# Antibody Fv variants against a DUF982 domain-containing protein

The target was a DUF982 domain-containing protein from the Rhizobium/Agrobacterium group.

Target sequence: MFRRYVRDYDLPLLGGDMDMCQKVFDIVCAQLHIEAGSELESRLAANIIQFYKQGFPSEPQLMIMARTVAIS

Starting design: VH: QVQLVQSGAEVKKPGSSVKVSCKASGYTFSDDSIEWVRQAPGQGLEWMGIIVPKNGTTDYNQRFKGRVTITADESTSTAYMELSSLRSEDTAVYYCARPRKDGFGAFELWGQGTLVTVSS VL: DIVMTQTPLSLSVTPGQPASISCRSSQSLVDRYGNILVHWYLQKPGQSPQLLIYEASKRASGVPDRFSGSGSGTDFTLKISRVEAEDVGVYYCMQFASSLTTFGQGTKLEIK

Modelled complex:
């Protein structure tokens, strides 16, 4: 679950975009068969948060970046 | 035996809706995505959308915006694709598919396809 | 949307001869980490598509070694070193590089 990786200090930054980040996280985990609780899952969540904070606000852009980082 | 088995062929009138099922067996349904692809007669493949059965998360090809609804029922290991406001150009074979592990979304497992014919 | 363009659209081949199918994309399908986000499928007459090649060059399980894939950037090729009768069907490339999955329009391979 994506929210378990969101630090308290990041909650205000995500704001209403939590649902977008959650959606991207869920889809990428399923498409790439990322196991729940794995290090790969935690790395994916961290990268989604970082991409969002860098000003990548569109869902399509976030999806593309999340997919590539999750495997590399 | 890992497989995706789809519901049978349907004939529909313009303006109606169709709901195609895709039943998974031989693996844990909730852990993987189910994606939908259609193929009009004599035409290529067109991606329609995805569902993550574990949590119901969906995404859709915007070409179908407002007409496609994808759902899943974990208790029966079945995904559904519903297409509303049918038109004759929606006549197609509809496939469900599952990506391979470690393959960047490559579809390794496919259902047998469901022909939906839309005619007046 | 990433447009995938296949050439030729139709190919008639004598058994035992090689065949080559090209797929060109409107944007690079290689990401900044070197991942190659292109897959190839064969749809035999009356069947569902089946995965042949994933990540441009990796053969799926059970695919004969006469099938090979190569390419980089925007240009990708599927080759069959010696065509057999069972290879008849329509070949599709697919990209996974954008949020919207798209396929090439298909290449029909027939035996001459």
């Amino acid at each position: 679950m994506f929210r378990r990786y969101v630090r308290d200090y990041d909650l205000p930054l995500l704001g209403g975009d939590m649902d977008m980040c959650q959606k991207v996280f869920d889809i990428v985990c399923a498409q790439l068969h990322i196991e729940a609780g794995s290090e790969l899952e935690s790395r994916l969540a961290a990268n989604i948060i970082q991409f969002y904070k860098q000003g990548f606000p569109s869902e399509p852009q976030l999806m593309i970046m999340a997919r590539t980082v999750a495997i590399s | 035996q890992v497989q995706l088995v789809q519901s049978g062929a349907e004939v529909k009138k313009p303006g109606s809706s169709v709901k195609v099922s895709c039943k998974a067996s031989g693996y844990t349904f909730s852990d993987d995505s189910i994606e939908w692809v259609r193929q009009a007669p004599g035409q290529g493949l067109e991606w329609m959308g995805i569902i993550v059965p574990k949590n119901g998360t969906t995404d859709y090809n915007q070409r179908f915006k407002g007409r496609v609804t994808i759902t899943a029922d974990e208790s029966t290991s079945t995904a559904y694709m519903e297409l509303s406001s049918l038109r004759s150009e929606d006549t197609a074979v509809y496939y469900c598919a599952r990506p391979r592990k470690d393959g960047f979304g490559a579809f390794e497992l496919w259902g047998q396809g469901t022909l939906v014919t839309v005619s007046s | 949307d990433i447009v995938m363009t296949q050439t030729p659209l139709s190919l008639s081949v004598t058994p035992g001869q090689p065949a080559s199918i090209s797929c060109r994309s409107s944007q690079s399908l290689v990401d900044r980490y070197g991942n190659i986000l292109v897959h190839w499928y064969l749809q035999k007459p009356g069947q569902s598509p089946q995965l042949l090649i994933y990540e441009a060059s990796k053969r799926a399980s059970g695919v004969p070694d006469r099938f090979s894939g190569s390419g980089s950037g925007t240009d990708f090729t599927l080759k069959i070193s010696r065509v057999e009768a069972e290879d008849v069907g329509v070949y599709y490339c697919m990209q996974f590089a954008s949020s919207l999955t798209t396929f090439g329009q298909g290449t029909k391979l027939e035996i001459k």

All structures and binding outcomes described here came from a structure prediction model, not from measurement.

## The heavy chain along the Gln22–Gln31 helix

Trial 1 made the edit H:E35D in CDR-H1, where H:Glu35 formed a hydrogen bond to target Gln31. (H: and L: mark the binder's heavy and light chains, target residues have no prefix, and each chain is numbered sequentially.) The variant ranked lower than the starting design, which remained the reference, meaning the best design so far. It could not be placed reliably on the target. Aspartate keeps the charge but is a methylene shorter, so it may have fallen short of Gln31.

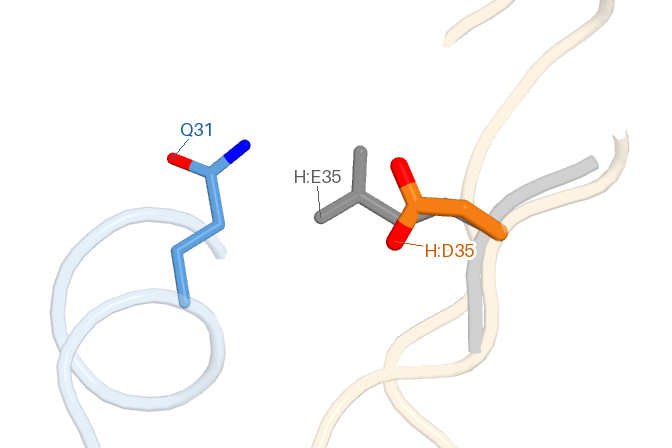
H:E35D beside target Gln31, with the old side chain in gray, the new one in orange and the target residue in blue. These views use one predicted model apiece and draw its polar contacts as dashes; some don't hold up in repeat predictions, and the text doesn't count them.

Trial 2 introduced H:N55R in CDR-H2, replacing an asparagine that lay against Asp26 and hydrogen-bonded to it. The edit was predicted to strengthen binding and was carried forward in a new reference. H:Arg55 formed a salt bridge with Asp26 and reached Met1 and Gln22, although H:Ser33 lost its contact with Ala30. A long, positive side chain probably suited this acidic spot better than a short, neutral amide.

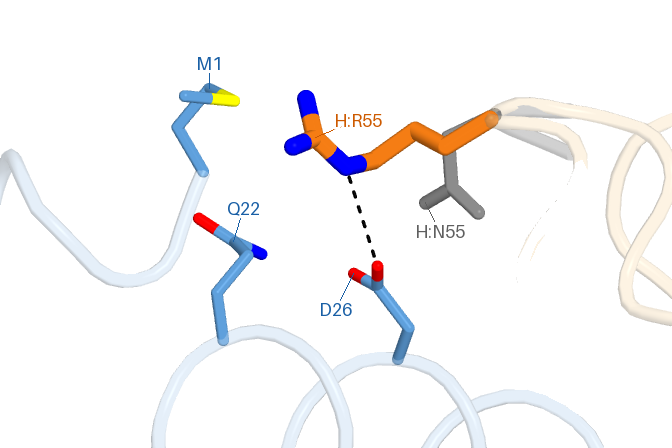
H:N55R with target Met1, Gln22 and Asp26.

In trial 3, H:D59N removed the charge from a CDR-H2 aspartate that made a salt bridge with Lys23 and also sat near the like-charged target Glu59. Predicted affinity was lower than for the reference. The asparagine hydrogen-bonded to Lys23 and touched Ile27, and L:Asn35 gained a contact with Ile71. Losing the salt bridge apparently cost more than these contacts and any relief from repulsion returned.

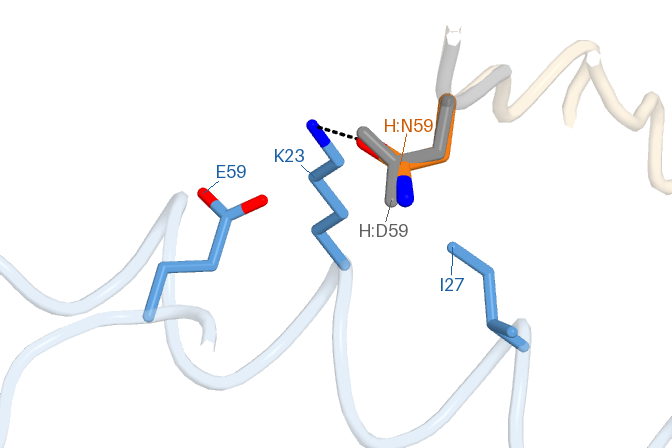
H:D59N with target Lys23, Ile27 and Glu59.

Trial 4, H:D59E, lengthened the same partner of Lys23 while keeping its charge. This variant also ranked lower, so H:Asp59 stayed. Glutamate retained both the salt bridge and the proximity to target Glu59, so the contacts did not explain the result. The position may need both a negative charge and a short, less flexible side chain.

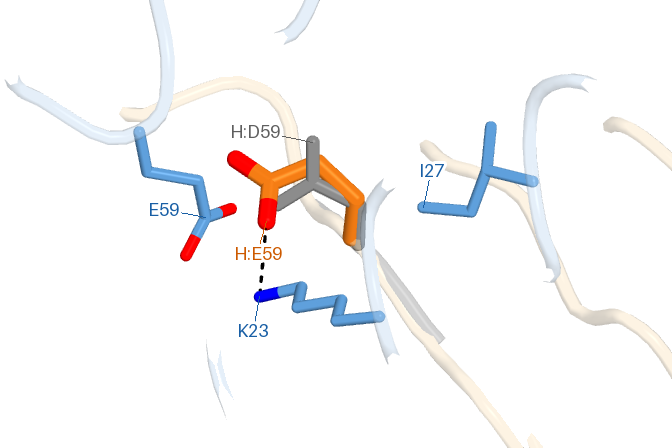
H:D59E with target Lys23, Ile27 and Glu59.

## CDR-L3 and the contacts around His33

Trial 5 tested L:S99R in CDR-L3, where the serine rested against Pro60 and Met63. The edit was predicted to be deleterious and was dropped. No dependable model of the complex emerged. Arginine may have been too bulky for a position so close to the helix surface.

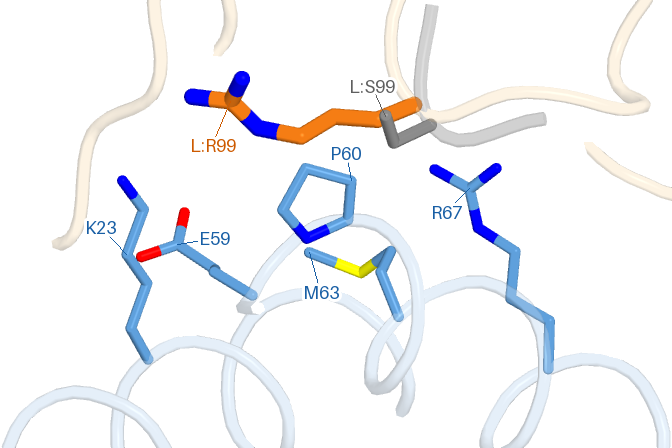
L:S99R with target Lys23, Glu59, Pro60, Met63 and Arg67.

Trial 6 made H:R100L in CDR-H3, at an arginine linked to His33 by a backbone hydrogen bond. Predicted affinity was far lower, and the arginine was kept. The variant's placement on the target was uncertain. A backbone bond alone would not explain such sensitivity, so the side chain's charge or length may have helped to hold the loop in shape.

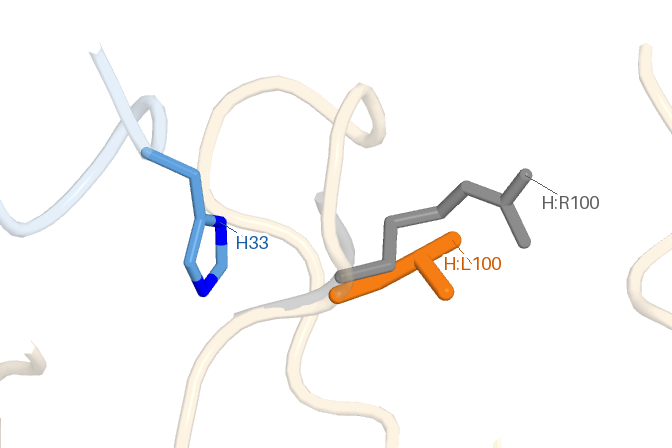
H:R100L with target His33.

In trial 7, H:D32L replaced a CDR-H1 aspartate that hydrogen-bonded to His33. The variant ranked higher and became the reference, now carrying H:D32L/H:N55R. Leucine lay against His33, H:Ser33 regained its contact with Ala30 and added a hydrogen bond between their backbones, and H:Val52 met Asp26. Meanwhile, the backbone hydrogen bonds from H:Pro99 and H:Arg100 to His33 disappeared. A nonpolar neighbor for the histidine may have let CDR-H1 settle against the helix, outweighing the lost bonds.

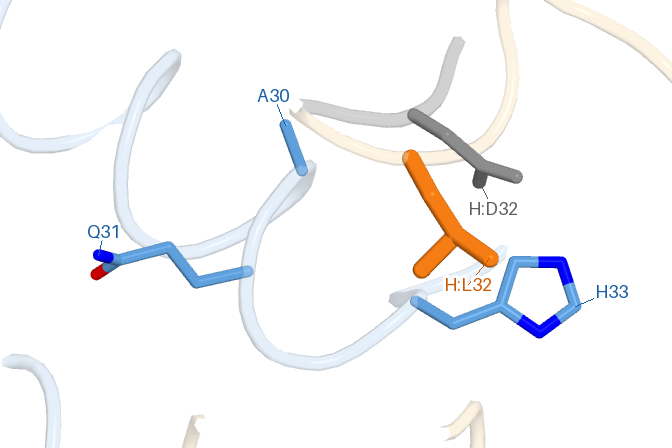
H:D32L with target Ala30, Gln31 and His33.

## CDR-H2, CDR-L3 and CDR-H1 against the helices

Trial 8 introduced H:T57Q in CDR-H2, where the threonine touched Lys23, Asp26 and Ile27 and formed a hydrogen bond with Asp26. The edit was predicted to weaken binding greatly and was not kept. The Fv was modelled in a different position, with H:Gln57 against Val69 and hydrogen-bonded to Ser72. These contacts likely reflected the loss of the original fit, which may have had no room for the longer side chain.

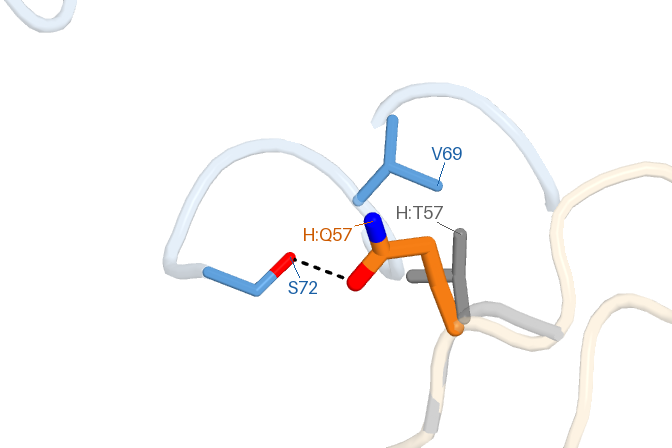
H:T57Q with target Val69 and Ser72, the old binder superimposed on the new pose.

Trial 9 placed L:S98R in CDR-L3, at a serine that made a backbone hydrogen bond to Arg67. It ranked far lower, leaving the reference unchanged. The prediction gave no trustworthy binding geometry. A large cation near target Arg67 could have caused both crowding and repulsion.

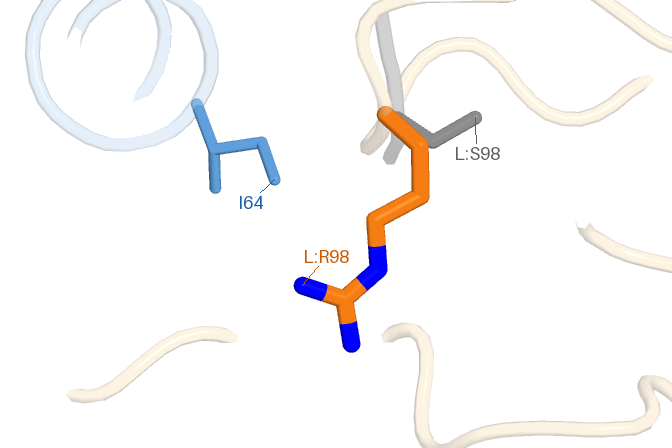
L:S98R with target Ile64.

Trial 10, H:T57A, trimmed the threonine that sat among Lys23, Asp26 and Ile27. The edit was predicted to diminish binding sharply and was discarded. The complex was poorly defined. Alanine lacks both the hydroxyl and the branch, and together with the glutamine result this suggested that the site needed a compact side chain able to bond to Asp26.

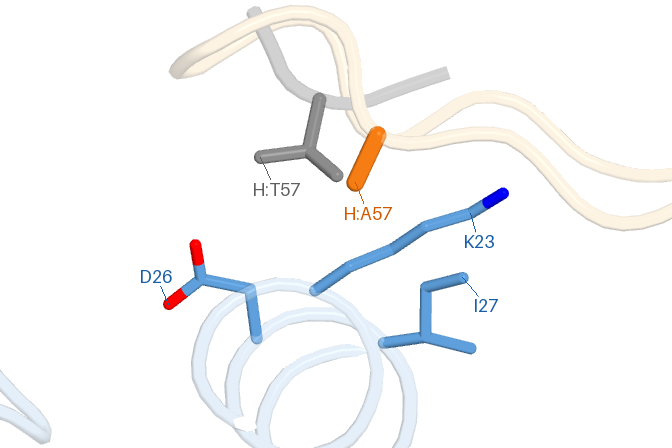
H:T57A with target Lys23, Asp26 and Ile27.

In trial 11, H:T58E changed the next CDR-H2 residue, which only grazed Lys23. Predicted affinity was much lower, so H:Thr58 remained. No reliable arrangement was found, and the threonine's faint contact did not account for so large an effect. Glutamate might have disturbed the strand bearing H:Thr57 and H:Asp59, or added too much negative charge to an already acidic region.

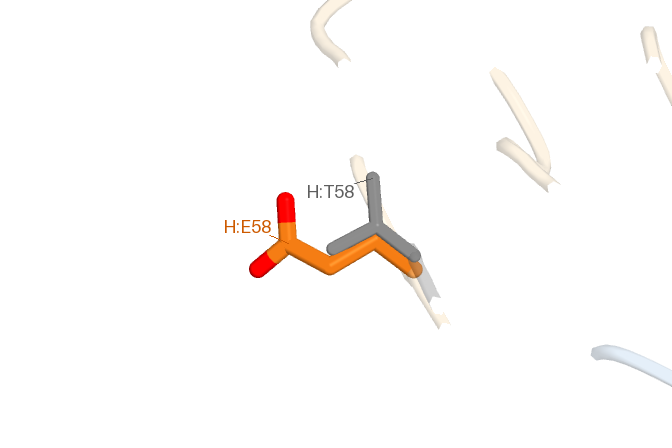
H:T58E, with no target residue close enough to be drawn.

Trial 12 tested H:S33I in CDR-H1, where the serine touched Ala30 and their backbones shared a hydrogen bond. The edit was predicted to be strongly deleterious and was set aside. The Fv had no well-defined position on the target. With the backbones so close, a bulky, branched side chain probably could not fit.

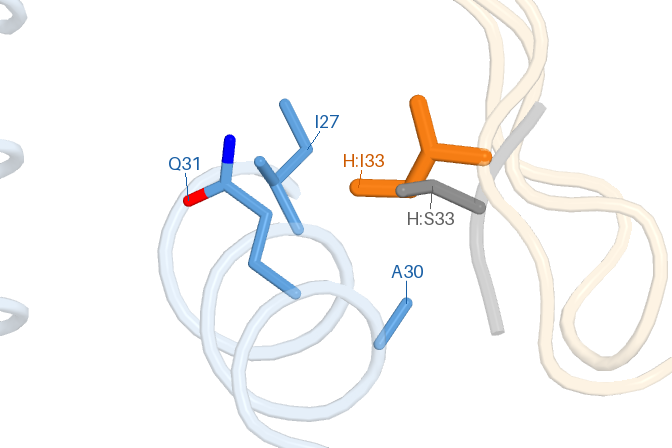
H:S33I with target Ile27, Ala30 and Gln31.

Trial 13, H:S33A, removed the hydroxyl from the same serine beside Ala30. It was predicted to be neutral, and the reference kept serine. Alanine preserved both the contact and the backbone hydrogen bond. Set beside the isoleucine result, this implied that small size mattered here more than the hydroxyl.

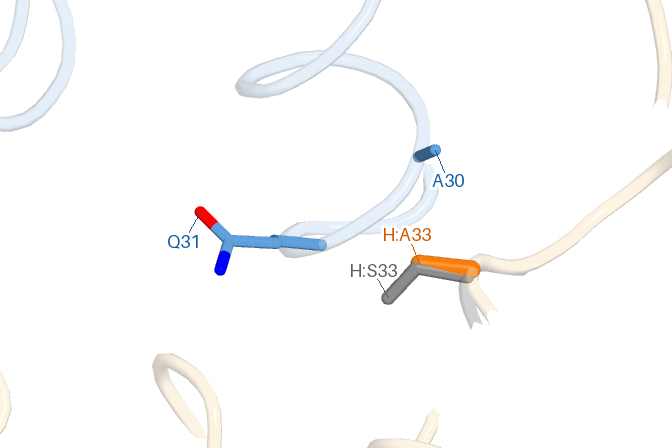
H:S33A with target Ala30 and Gln31.

## CDR-L1 near Thr68 and Ile71, and CDR-H3 near Gln31

Trial 14 made L:L37F in CDR-L1, at a leucine in marginal contact with Ile71. The variant ranked far lower and was not carried forward. Phenylalanine made no consistent contact with the target. Losing so slight a touch hardly explained the drop, and the larger ring may instead have displaced neighboring loops within the Fv.

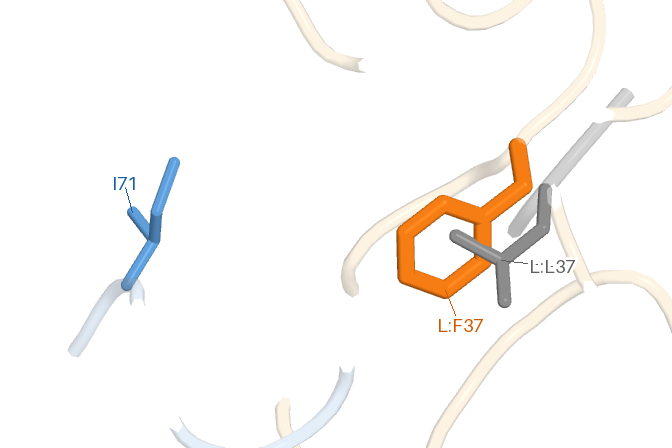
L:L37F with target Ile71.

In trial 15, L:R32I replaced a CDR-L1 arginine that only brushed Thr68. The edit was predicted to boost binding and joined H:D32L/H:N55R in the reference. Isoleucine made fuller contact with Thr68. Its compact, nonpolar shape probably matched the threonine's methyl-bearing surface better than a flexible, charged side chain did.

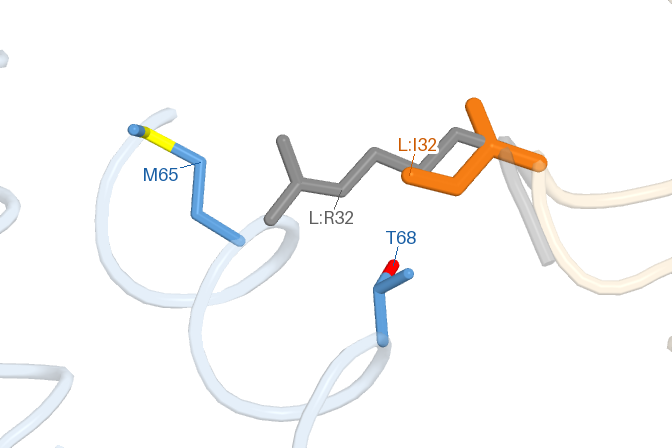
L:R32I with target Met65 and Thr68.

Trial 16 introduced L:D31I at the adjacent aspartate, which also lay against Thr68. Predicted affinity was far lower, and L:Asp31 was retained. The binding geometry was too uncertain to assign contacts. Aspartate often stabilizes turns by bonding to nearby backbone groups, so it may have supported CDR-L1 in a way that isoleucine could not.

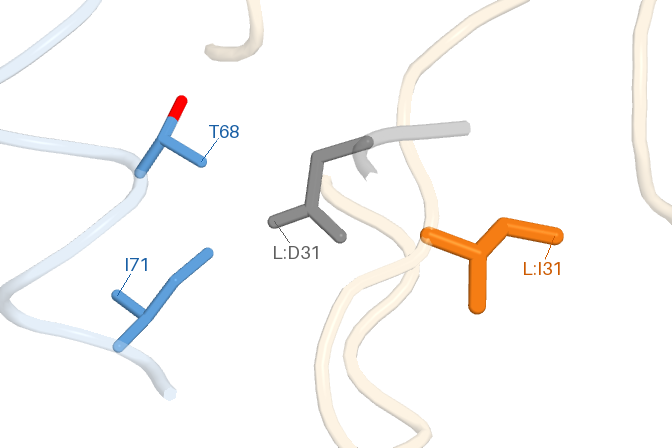
L:D31I with target Thr68 and Ile71.

Trial 17 tested H:R100K in CDR-H3, where the arginine by then made only a glancing contact with Gln31. The variant ranked about level with the reference, which kept arginine. Lysine touched Gln31 just as lightly. Since leucine had fared far worse, albeit in an earlier reference, a long, positive side chain seemed to matter here, perhaps for the Fv's own structure.

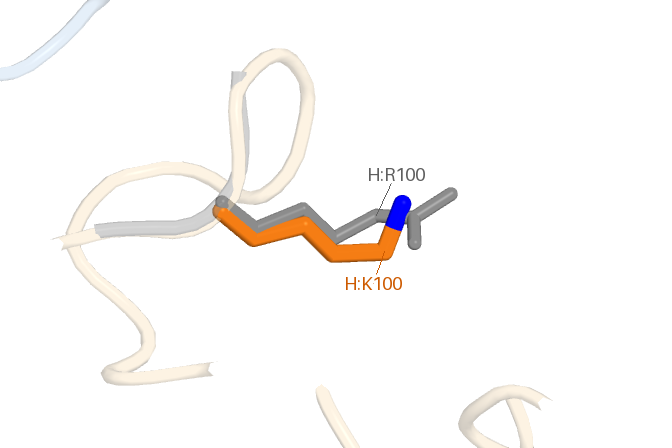
H:R100K, with no target residue near enough to be shown.

## The interface as a whole

The best design overall carried H:D32L/H:N55R/L:R32I. It ranked far higher than the starting design, and its interface was predicted with confidence.

Final design: VH: QVQLVQSGAEVKKPGSSVKVSCKASGYTFSDLSIEWVRQAPGQGLEWMGIIVPKRGTTDYNQRFKGRVTITADESTSTAYMELSSLRSEDTAVYYCARPRKDGFGAFELWGQGTLVTVSS VL: DIVMTQTPLSLSVTPGQPASISCRSSQSLVDIYGNILVHWYLQKPGQSPQLLIYEASKRASGVPDRFSGSGSGTDFTLKISRVEAEDVGVYYCMQFASSLTTFGQGTKLEIK

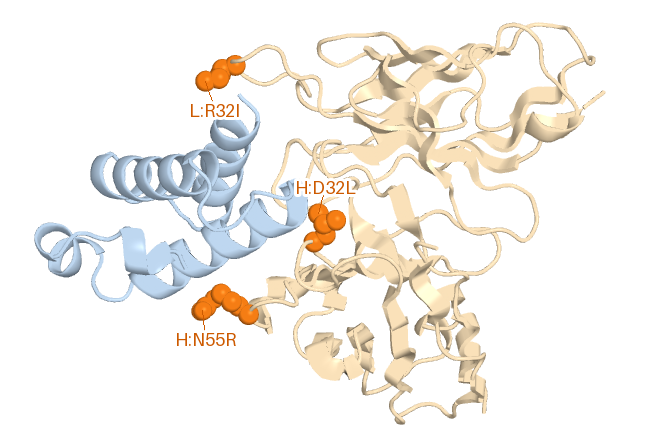
The whole final complex, with the target in pale blue, the binder in pale orange and the side chains that differ from the start as orange spheres.

Along the target's Gln22–Gln31 helix, the predictions favored polar partners of matching charge and length: H:Arg55 and H:Thr57 for Asp26, H:Asp59 for Lys23, and H:Glu35 for Gln31. Opposite Ala30 they favored a small residue, either H:Ser33 or H:Ala33. Aliphatic side chains were preferred at H:Leu32, against His33, and at L:Ile32, against Thr68. H:Ile50, H:Val52, H:Phe104, L:Tyr33 and L:Phe96 supplied further nonpolar contact in the model, but were not varied.

The predictions also favored keeping L:Asp31, along with residues that scarcely met the target and may support the loops: H:Thr58, L:Leu37, and H:Arg100 or its lysine equivalent. They disfavored arginine in place of L:Ser98 or L:Ser99, bulk at H:Ser33, and the tested changes of length or charge at H:Glu35, H:Thr57 and H:Asp59, even the conservative ones.